# Fitting a helical minibinder to a DUF4166 domain

The site considered here, on a DUF4166 domain-containing protein from unclassified Candidatus Rokubacteria, poses a problem of mixed chemistry. Phenylalanine, leucine and proline side chains lie beside arginines and exposed backbone, so a binder must cover nonpolar surface without leaving polar groups buried and unpaired.

The target sequence is: MLSVIGGWHALARRFRSDDDIDGERFRFRSAGIGWGPFPVNYGNVIFATVGRRGLALSVFLPFRFMHPPLVIPWPAVERCEAVRVFWRRQVAVYVTGFRPRRLLFGGALGRAILATWTEARGRA

The starting 64-residue minibinder is: SSEELVRQIIEEAKDYTDDEVHGAIEVLLKMGTDIPVVREALRQLLAMGGVTPELVARVKKALA

Predicted structure:
Amino acid sequence: MLSVIGGWHALARRFRSDDDIDGERFRFRSAGIGWGPFPVNYGNVIFATVGRRGLALSVFLPFRFMHPPLVIPWPAVERCEAVRVFWRRQVAVYVTGFRPRRLLFGGALGRAILATWTEARGRA
Amino acid sequence: SSEELVRQIIEEAKDYTDDEVHGAIEVLLKMGTDIPVVREALRQLLAMGGVTPELVARVKKALA
Repeated sequence: MLSVIGGWHALARRFRSDDDIDGERFRFRSAGIGWGPFPVNYGNVIFATVGRRGLALSVFLPFRFMHPPLVIPWPAVERCEAVRVFWRRQVAVYVTGFRPRRLLFGGALGRAILATWTEARGRA
Repeated sequence: SSEELVRQIIEEAKDYTDDEVHGAIEVLLKMGTDIPVVREALRQLLAMGGVTPELVARVKKALA
């Protein structure tokens, strides 16, 4: 439990933001934040926006304790890649300075993150 | 309040994708089916359709 909160907290020290960004919105999704083989430690409580500027993340309000909202700009994302974690297809997001930890997203959210990050790097 | 947030789910659910409906159901199950507004929201989300048979069965068991 503390390592899960610590991962979000580490991101929040750099990326805490209440900004709304423009982009595709995703509600009630899952994420894995940390290191190790498990694909999910935030089950269905994640709200995300994937946009030109970056990735906004928040937690559904009743579960938001100690989880301030985040905006992670694409320049802070050093790598995104499709991976398989056990039987699940995921997108791994590697944030500069967050190693060895990574963020894992599945489904449409993961696909949108990979596509949008790839486009953002192509424009750079 | 938790009750207000659940009522907000009910009001906004017509705009949810199937994946979002599934995620909302999972969250409502976590909140607890002993709460009347949660039970109402689960019933309404099932009535919308597009929910997998596996999740429908889980919800019906939880509401039994």

Each step alters the working design, the best one so far, and is compared with it. All structures and outcomes are model predictions, untested by experiment.

## The two helices and their connecting loop

The first step is G23A, in the binder's second helix, where glycine only grazes target F28 and N44. The change is predicted to be deleterious. The variant has no reliable placement on the target, so contacts cannot explain the result.

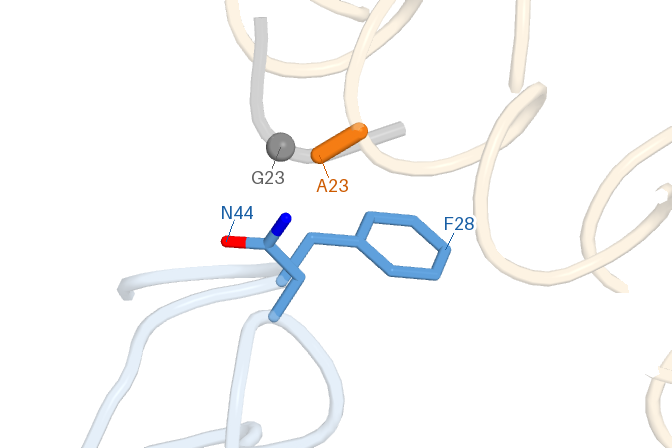
G23A beside target F28 and N44, with the old side chain gray, the new one orange and target residues blue. The close-ups each come from a single predicted structure, whose polar contacts are dashed; some don't hold up in repeat predictions, and the text doesn't count them.

The next step pairs Y16F with K30E. Binder Y16, in the loop, rests against target R27 and F28, while K30 hydrogen-bonds to the backbone of target G43. The pair ranks worse and leaves the binding mode uncertain. Glutamate cannot donate lysine's hydrogen bond, although the missing tyrosine hydroxyl may also matter.

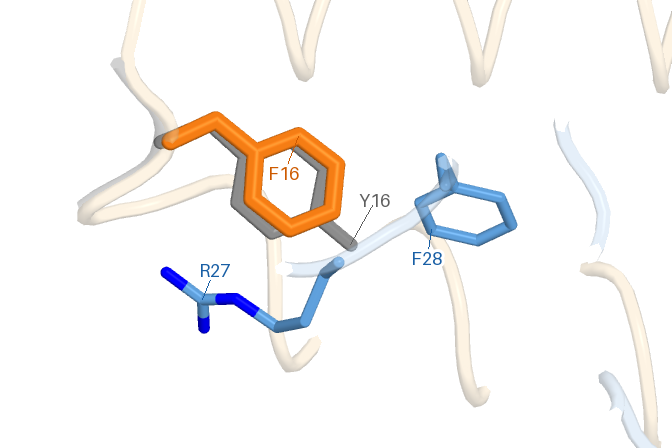
Y16F beside target R27 and F28.

L5V and K30R alter a first-helix leucine lying against target L61 and P62, and the lysine bonded to target G43. This variant ranks better and becomes the working design. V5 additionally reaches target F60, and R30 preserves the backbone bond; either change could supply the gain.

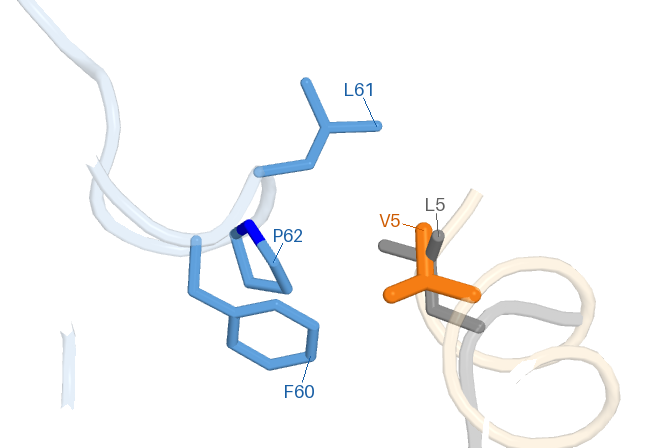
L5V with target F60, L61 and P62.

E26H replaces a second-helix glutamate that now just brushes target N44. It is predicted to be deleterious, and no dependable complex emerges. So marginal a contact offers little explanation.

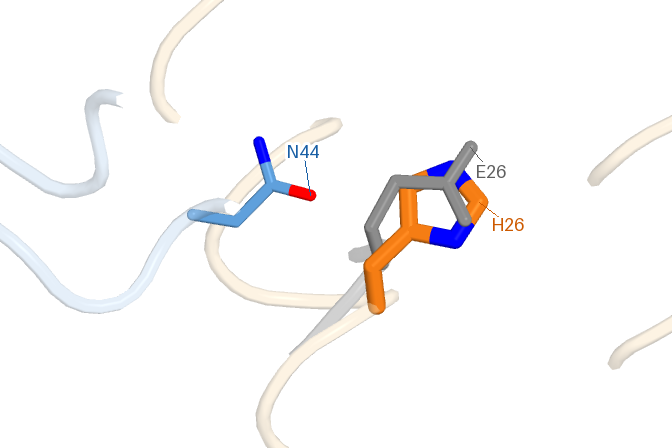
E26H next to target N44.

G23S and R30L together change the glycine near target F28 and N44 and the arginine bonded to target G43. The result ranks far worse, with its placement unresolved. Leucine's side chain cannot hydrogen-bond, a plausible cost that is inseparable here from the serine's effect.

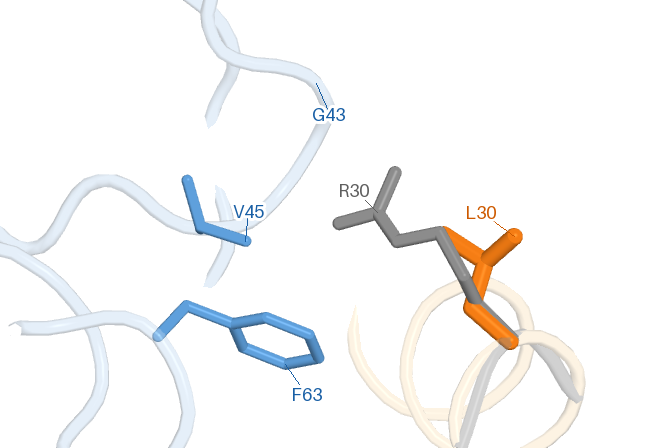
R30L laid onto the earlier design's pose, with target G43, V45 and F63.

In the binder's loop, T17Y enlarges a residue in faint contact with target R29. The prediction is strongly deleterious. No convincing arrangement is found, perhaps because the ring is hard to accommodate or because threonine helps to start the second helix.

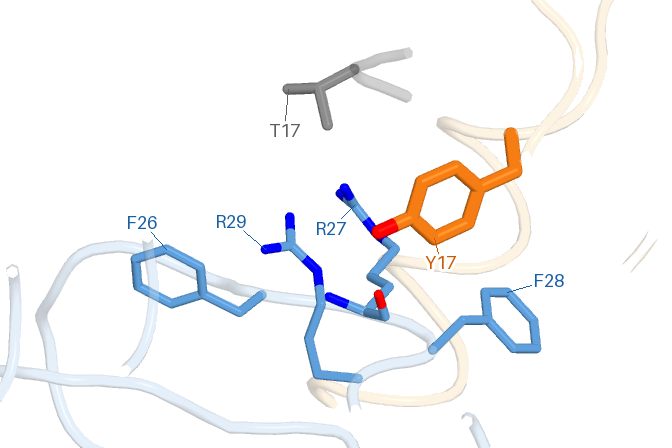
T17Y laid onto the earlier design's pose, with target F26, R27, F28 and R29.

E20N comes with M31L. Binder E20 forms salt bridges with target R27 and R29 and a hydrogen bond to the R27 backbone, while binder M31 leans on target F63. The variant ranks worse and cannot be placed reliably. Removing a negative charge beside two arginines is a likely penalty, though branched leucine may also fit less well than flexible methionine.

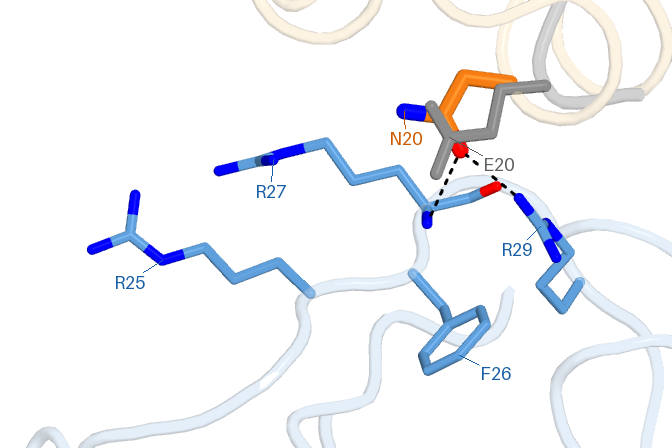
E20N among target R25, F26, R27 and R29.

## The surface around target R27 and F28

V5L restores leucine where valine meets target F60, L61 and P62, and G23L adds a side chain where glycine skims target F28 and N44. Together they are predicted to be beneficial, and both are carried forward. L23 lies against target F28, L5 retains only target L61, and the binder shifts. Its I9 leaves target F28 and gains L61 and P62, while its E12 forms a salt bridge with target R64. Binder E20 loses its bridge to target R29 and its bond to the R27 backbone. The benefit may come from this broader reseating.

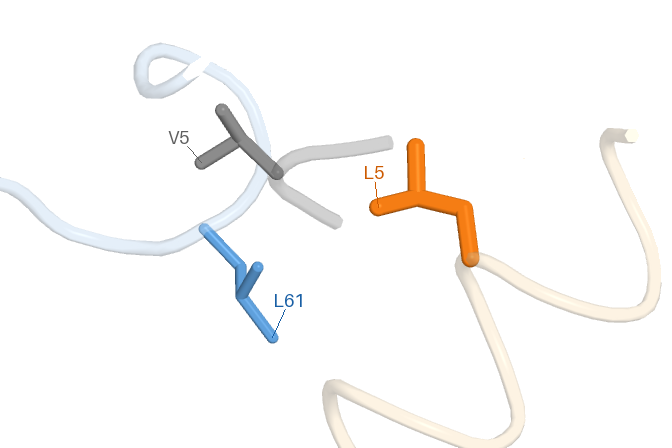
V5L beside target L61, with the old binder laid onto the new pose.

D15E and L23A follow. Binder D15, at the end of the first helix, hydrogen-bonds through its backbone to target R27, and L23 covers target F28. The combination ranks far worse, without a well-defined complex. Either the longer acid or the smaller nonpolar side chain could be responsible.

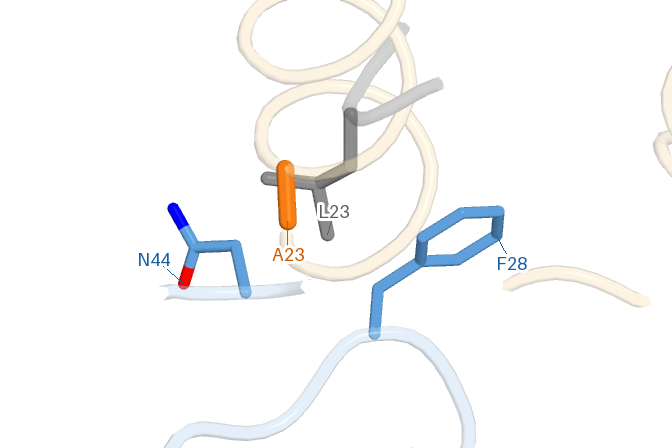
L23A with target F28 and N44.

The next step makes L23A alone, shortening the side chain on target F28 while retaining binder D15. It is predicted to be strongly deleterious, and placement is again uncertain. Alanine therefore suffices for a large loss in this background, possibly because leucine's bulk helps to hold the shifted arrangement.

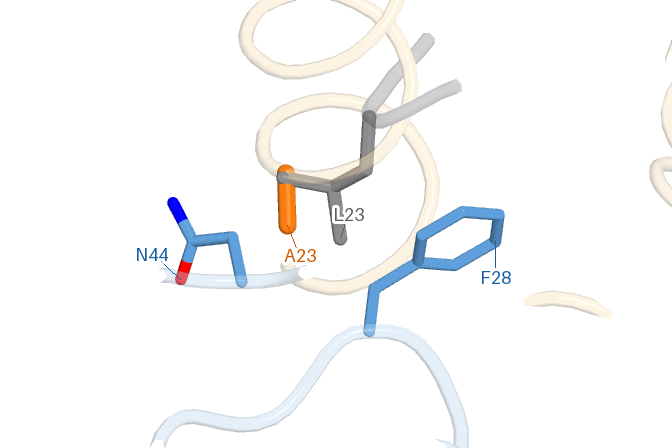
L23A near target F28 and N44.

E20R reverses the charge of a residue salt-bridged to target R27, while A24V enlarges an alanine set against target F28 and F60. This pair ranks far worse and yields no trustworthy pose. Repulsion between arginines and crowding of the rings are both reasonable inferences.

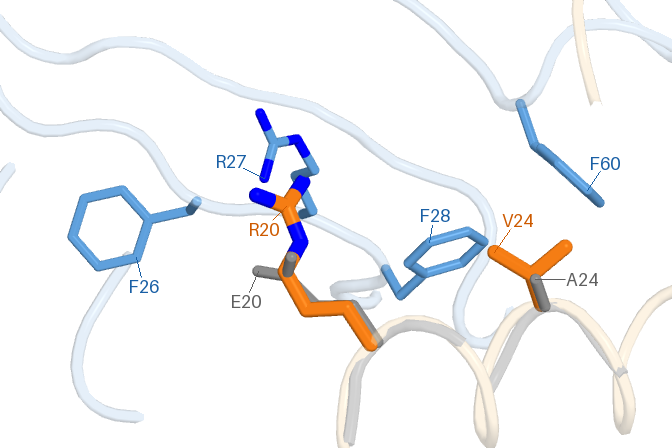
E20R and A24V laid onto the earlier design's pose, with target F26, R27, F28 and F60.

D15A removes the carboxylate from the residue whose backbone bonds to target R27. The change is predicted to be beneficial and enters the working design. The bond survives, since it needs no side chain, although binder I9 loses contact with target F60. Alanine's greater preference for helices may steady the end of the first helix.

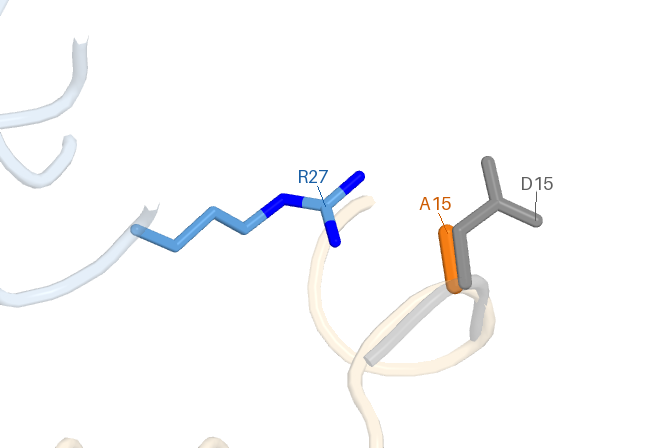
D15A beside target R27.

With A15 in place, L23A again trims the leucine resting on target F28. This time it ranks better and is retained. A23 still reaches that ring, so a methyl group can provide the contact. Only binder position 15 distinguishes this step from the earlier lone L23A, which suggests that the two positions are coupled, though the contacts do not reveal how.

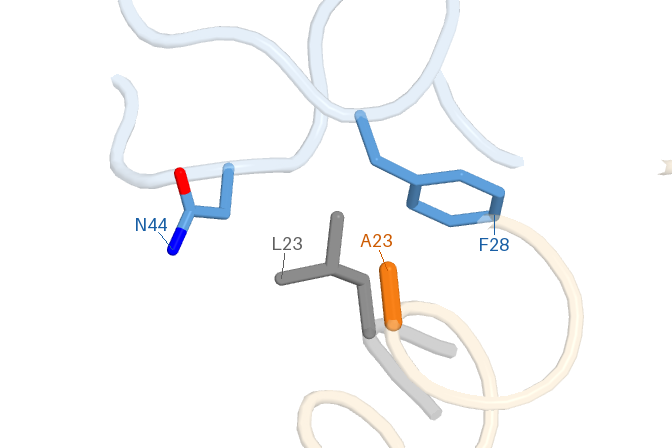
L23A alongside target F28 and N44.

## The first helix and target L61

L5F puts an aromatic ring in place of the leucine touching target L61. Its predicted effect is neutral, and the working design keeps leucine. F5 reaches both target L61 and P62, but binder I9 loses P62 and binder E12 no longer lies against L61, so gains and losses may cancel.

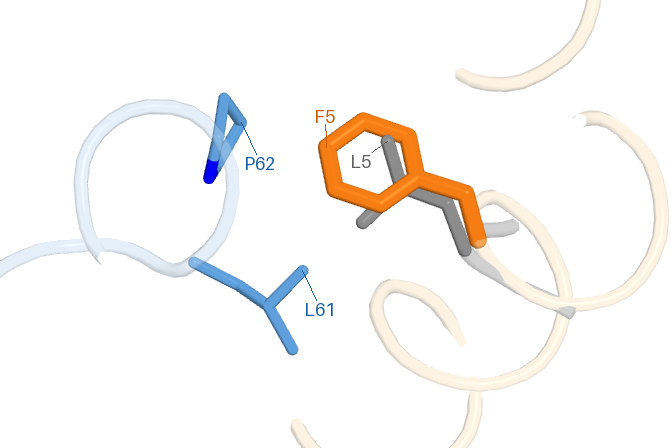
L5F with target L61 and P62.

L5D and E12M change two residues that touch target L61, with E12 also bridging to target R64. The variant ranks far worse. D5 scarcely reaches L61, and M12 lies against target F47 with the salt bridge gone. Binder Y16 also gains F47, but A15 loses its bond to target R27 and V27 its contact with target N44. Placing charge beside nonpolar surface and removing it beside an arginine could each contribute.

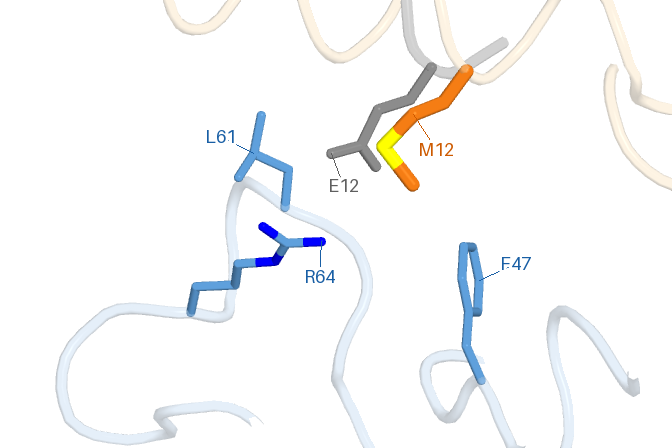
E12M among target F47, L61 and R64.

## The second helix and the aromatic patch

E20F replaces the glutamate paired with target R27, and A23M lengthens the alanine against target F28. The step is predicted to be strongly deleterious, leaving no credible binding mode. Phenylalanine cannot maintain the salt bridge, and two bulky residues a helical turn apart may crowd the interface.

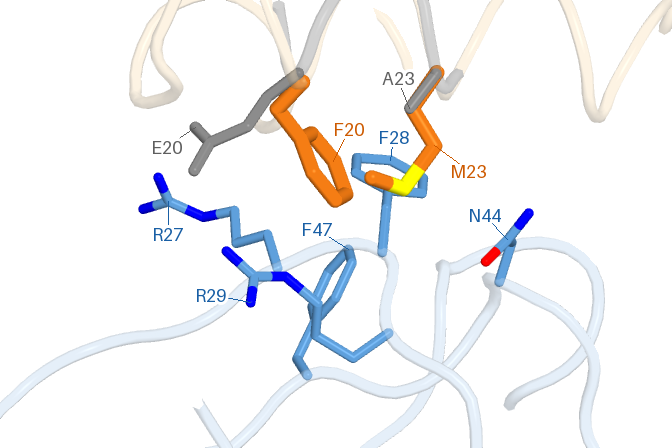
E20F and A23M laid onto the earlier design's pose, with target R27, F28, R29, N44 and F47.

L28A shortens a leucine on target F60, while R30L replaces the arginine bonded to target G43. Together they rank far worse. Neither new residue keeps a consistent hold on the target; binder Q8 also loses target L61, and binder V27 loses target N44. Lost nonpolar contact, the lost hydrogen bond or both probably loosen the fit.

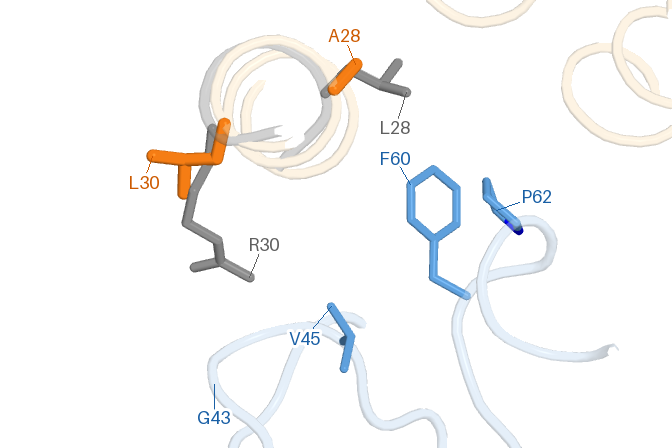
R30L and L28A with target G43, V45, F60 and P62.

A24L and V27K alter the middle of the second helix, where A24 meets target F28 and F60, and V27 sits among target N44, V45, F60 and F63. The predicted effect is strongly deleterious, and the binder finds no settled position. Leucine may overfill the space, while lysine would bring a charge into largely nonpolar surroundings.

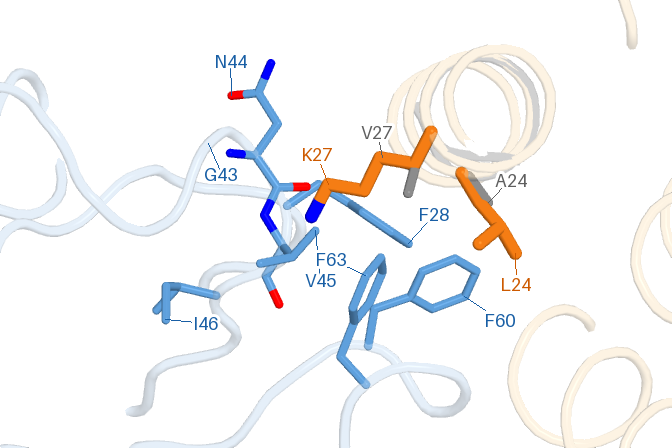
V27K and A24L laid onto the earlier design's pose, with target F28, G43, N44, V45, I46, F60 and F63.

## What the site asks of a binder

The best design overall carries D15A, G23A and K30R, with position 5 returned to leucine. It ranks far better than the start, and its interface is predicted with confidence.

Its sequence is: SSEELVRQIIEEAKAYTDDEVHAAIEVLLRMGTDIPVVREALRQLLAMGGVTPELVARVKKALA

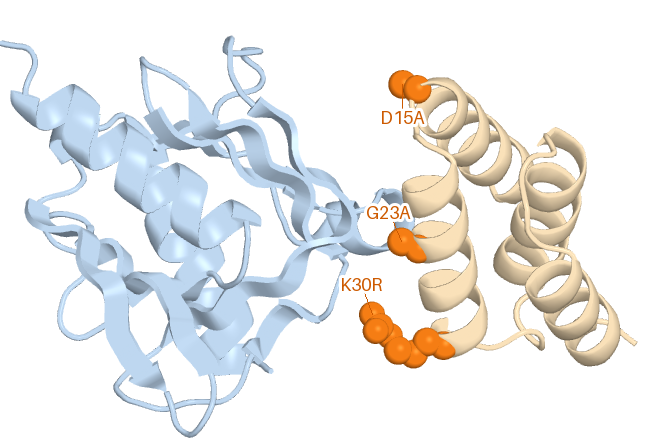
The whole final complex, with the target pale blue, the binder pale orange and side chains that differ from the start as orange spheres.

The predictions favor a nonpolar face with side chains of graded size. Binder L5 and I9 cover the patch around target L61, and binder Y16 rests on target R27 and F28. Along the second helix, small A23 and A24 meet target F28, while V27, L28 and M31 between them cover target F60, P62 and F63. The preference at position 23 is conditional: alanine ranks above leucine with binder A15, but far below it with D15.

Around this face, the predictions favor complementary polar groups: glutamates at binder positions 12 and 20 for target R64 and R27, and a hydrogen-bond donor such as arginine at position 30 for the backbone of target G43. Binder position 15 bonds through its backbone, and alanine serves well there. The models disfavor tyrosine at binder position 17 and histidine at 26. They also argue against charge at 5 or 27, extra bulk at 24, a shortened side chain at 28 and removal of the polar partners, although these cautions rest on paired changes whose separate effects are unknown.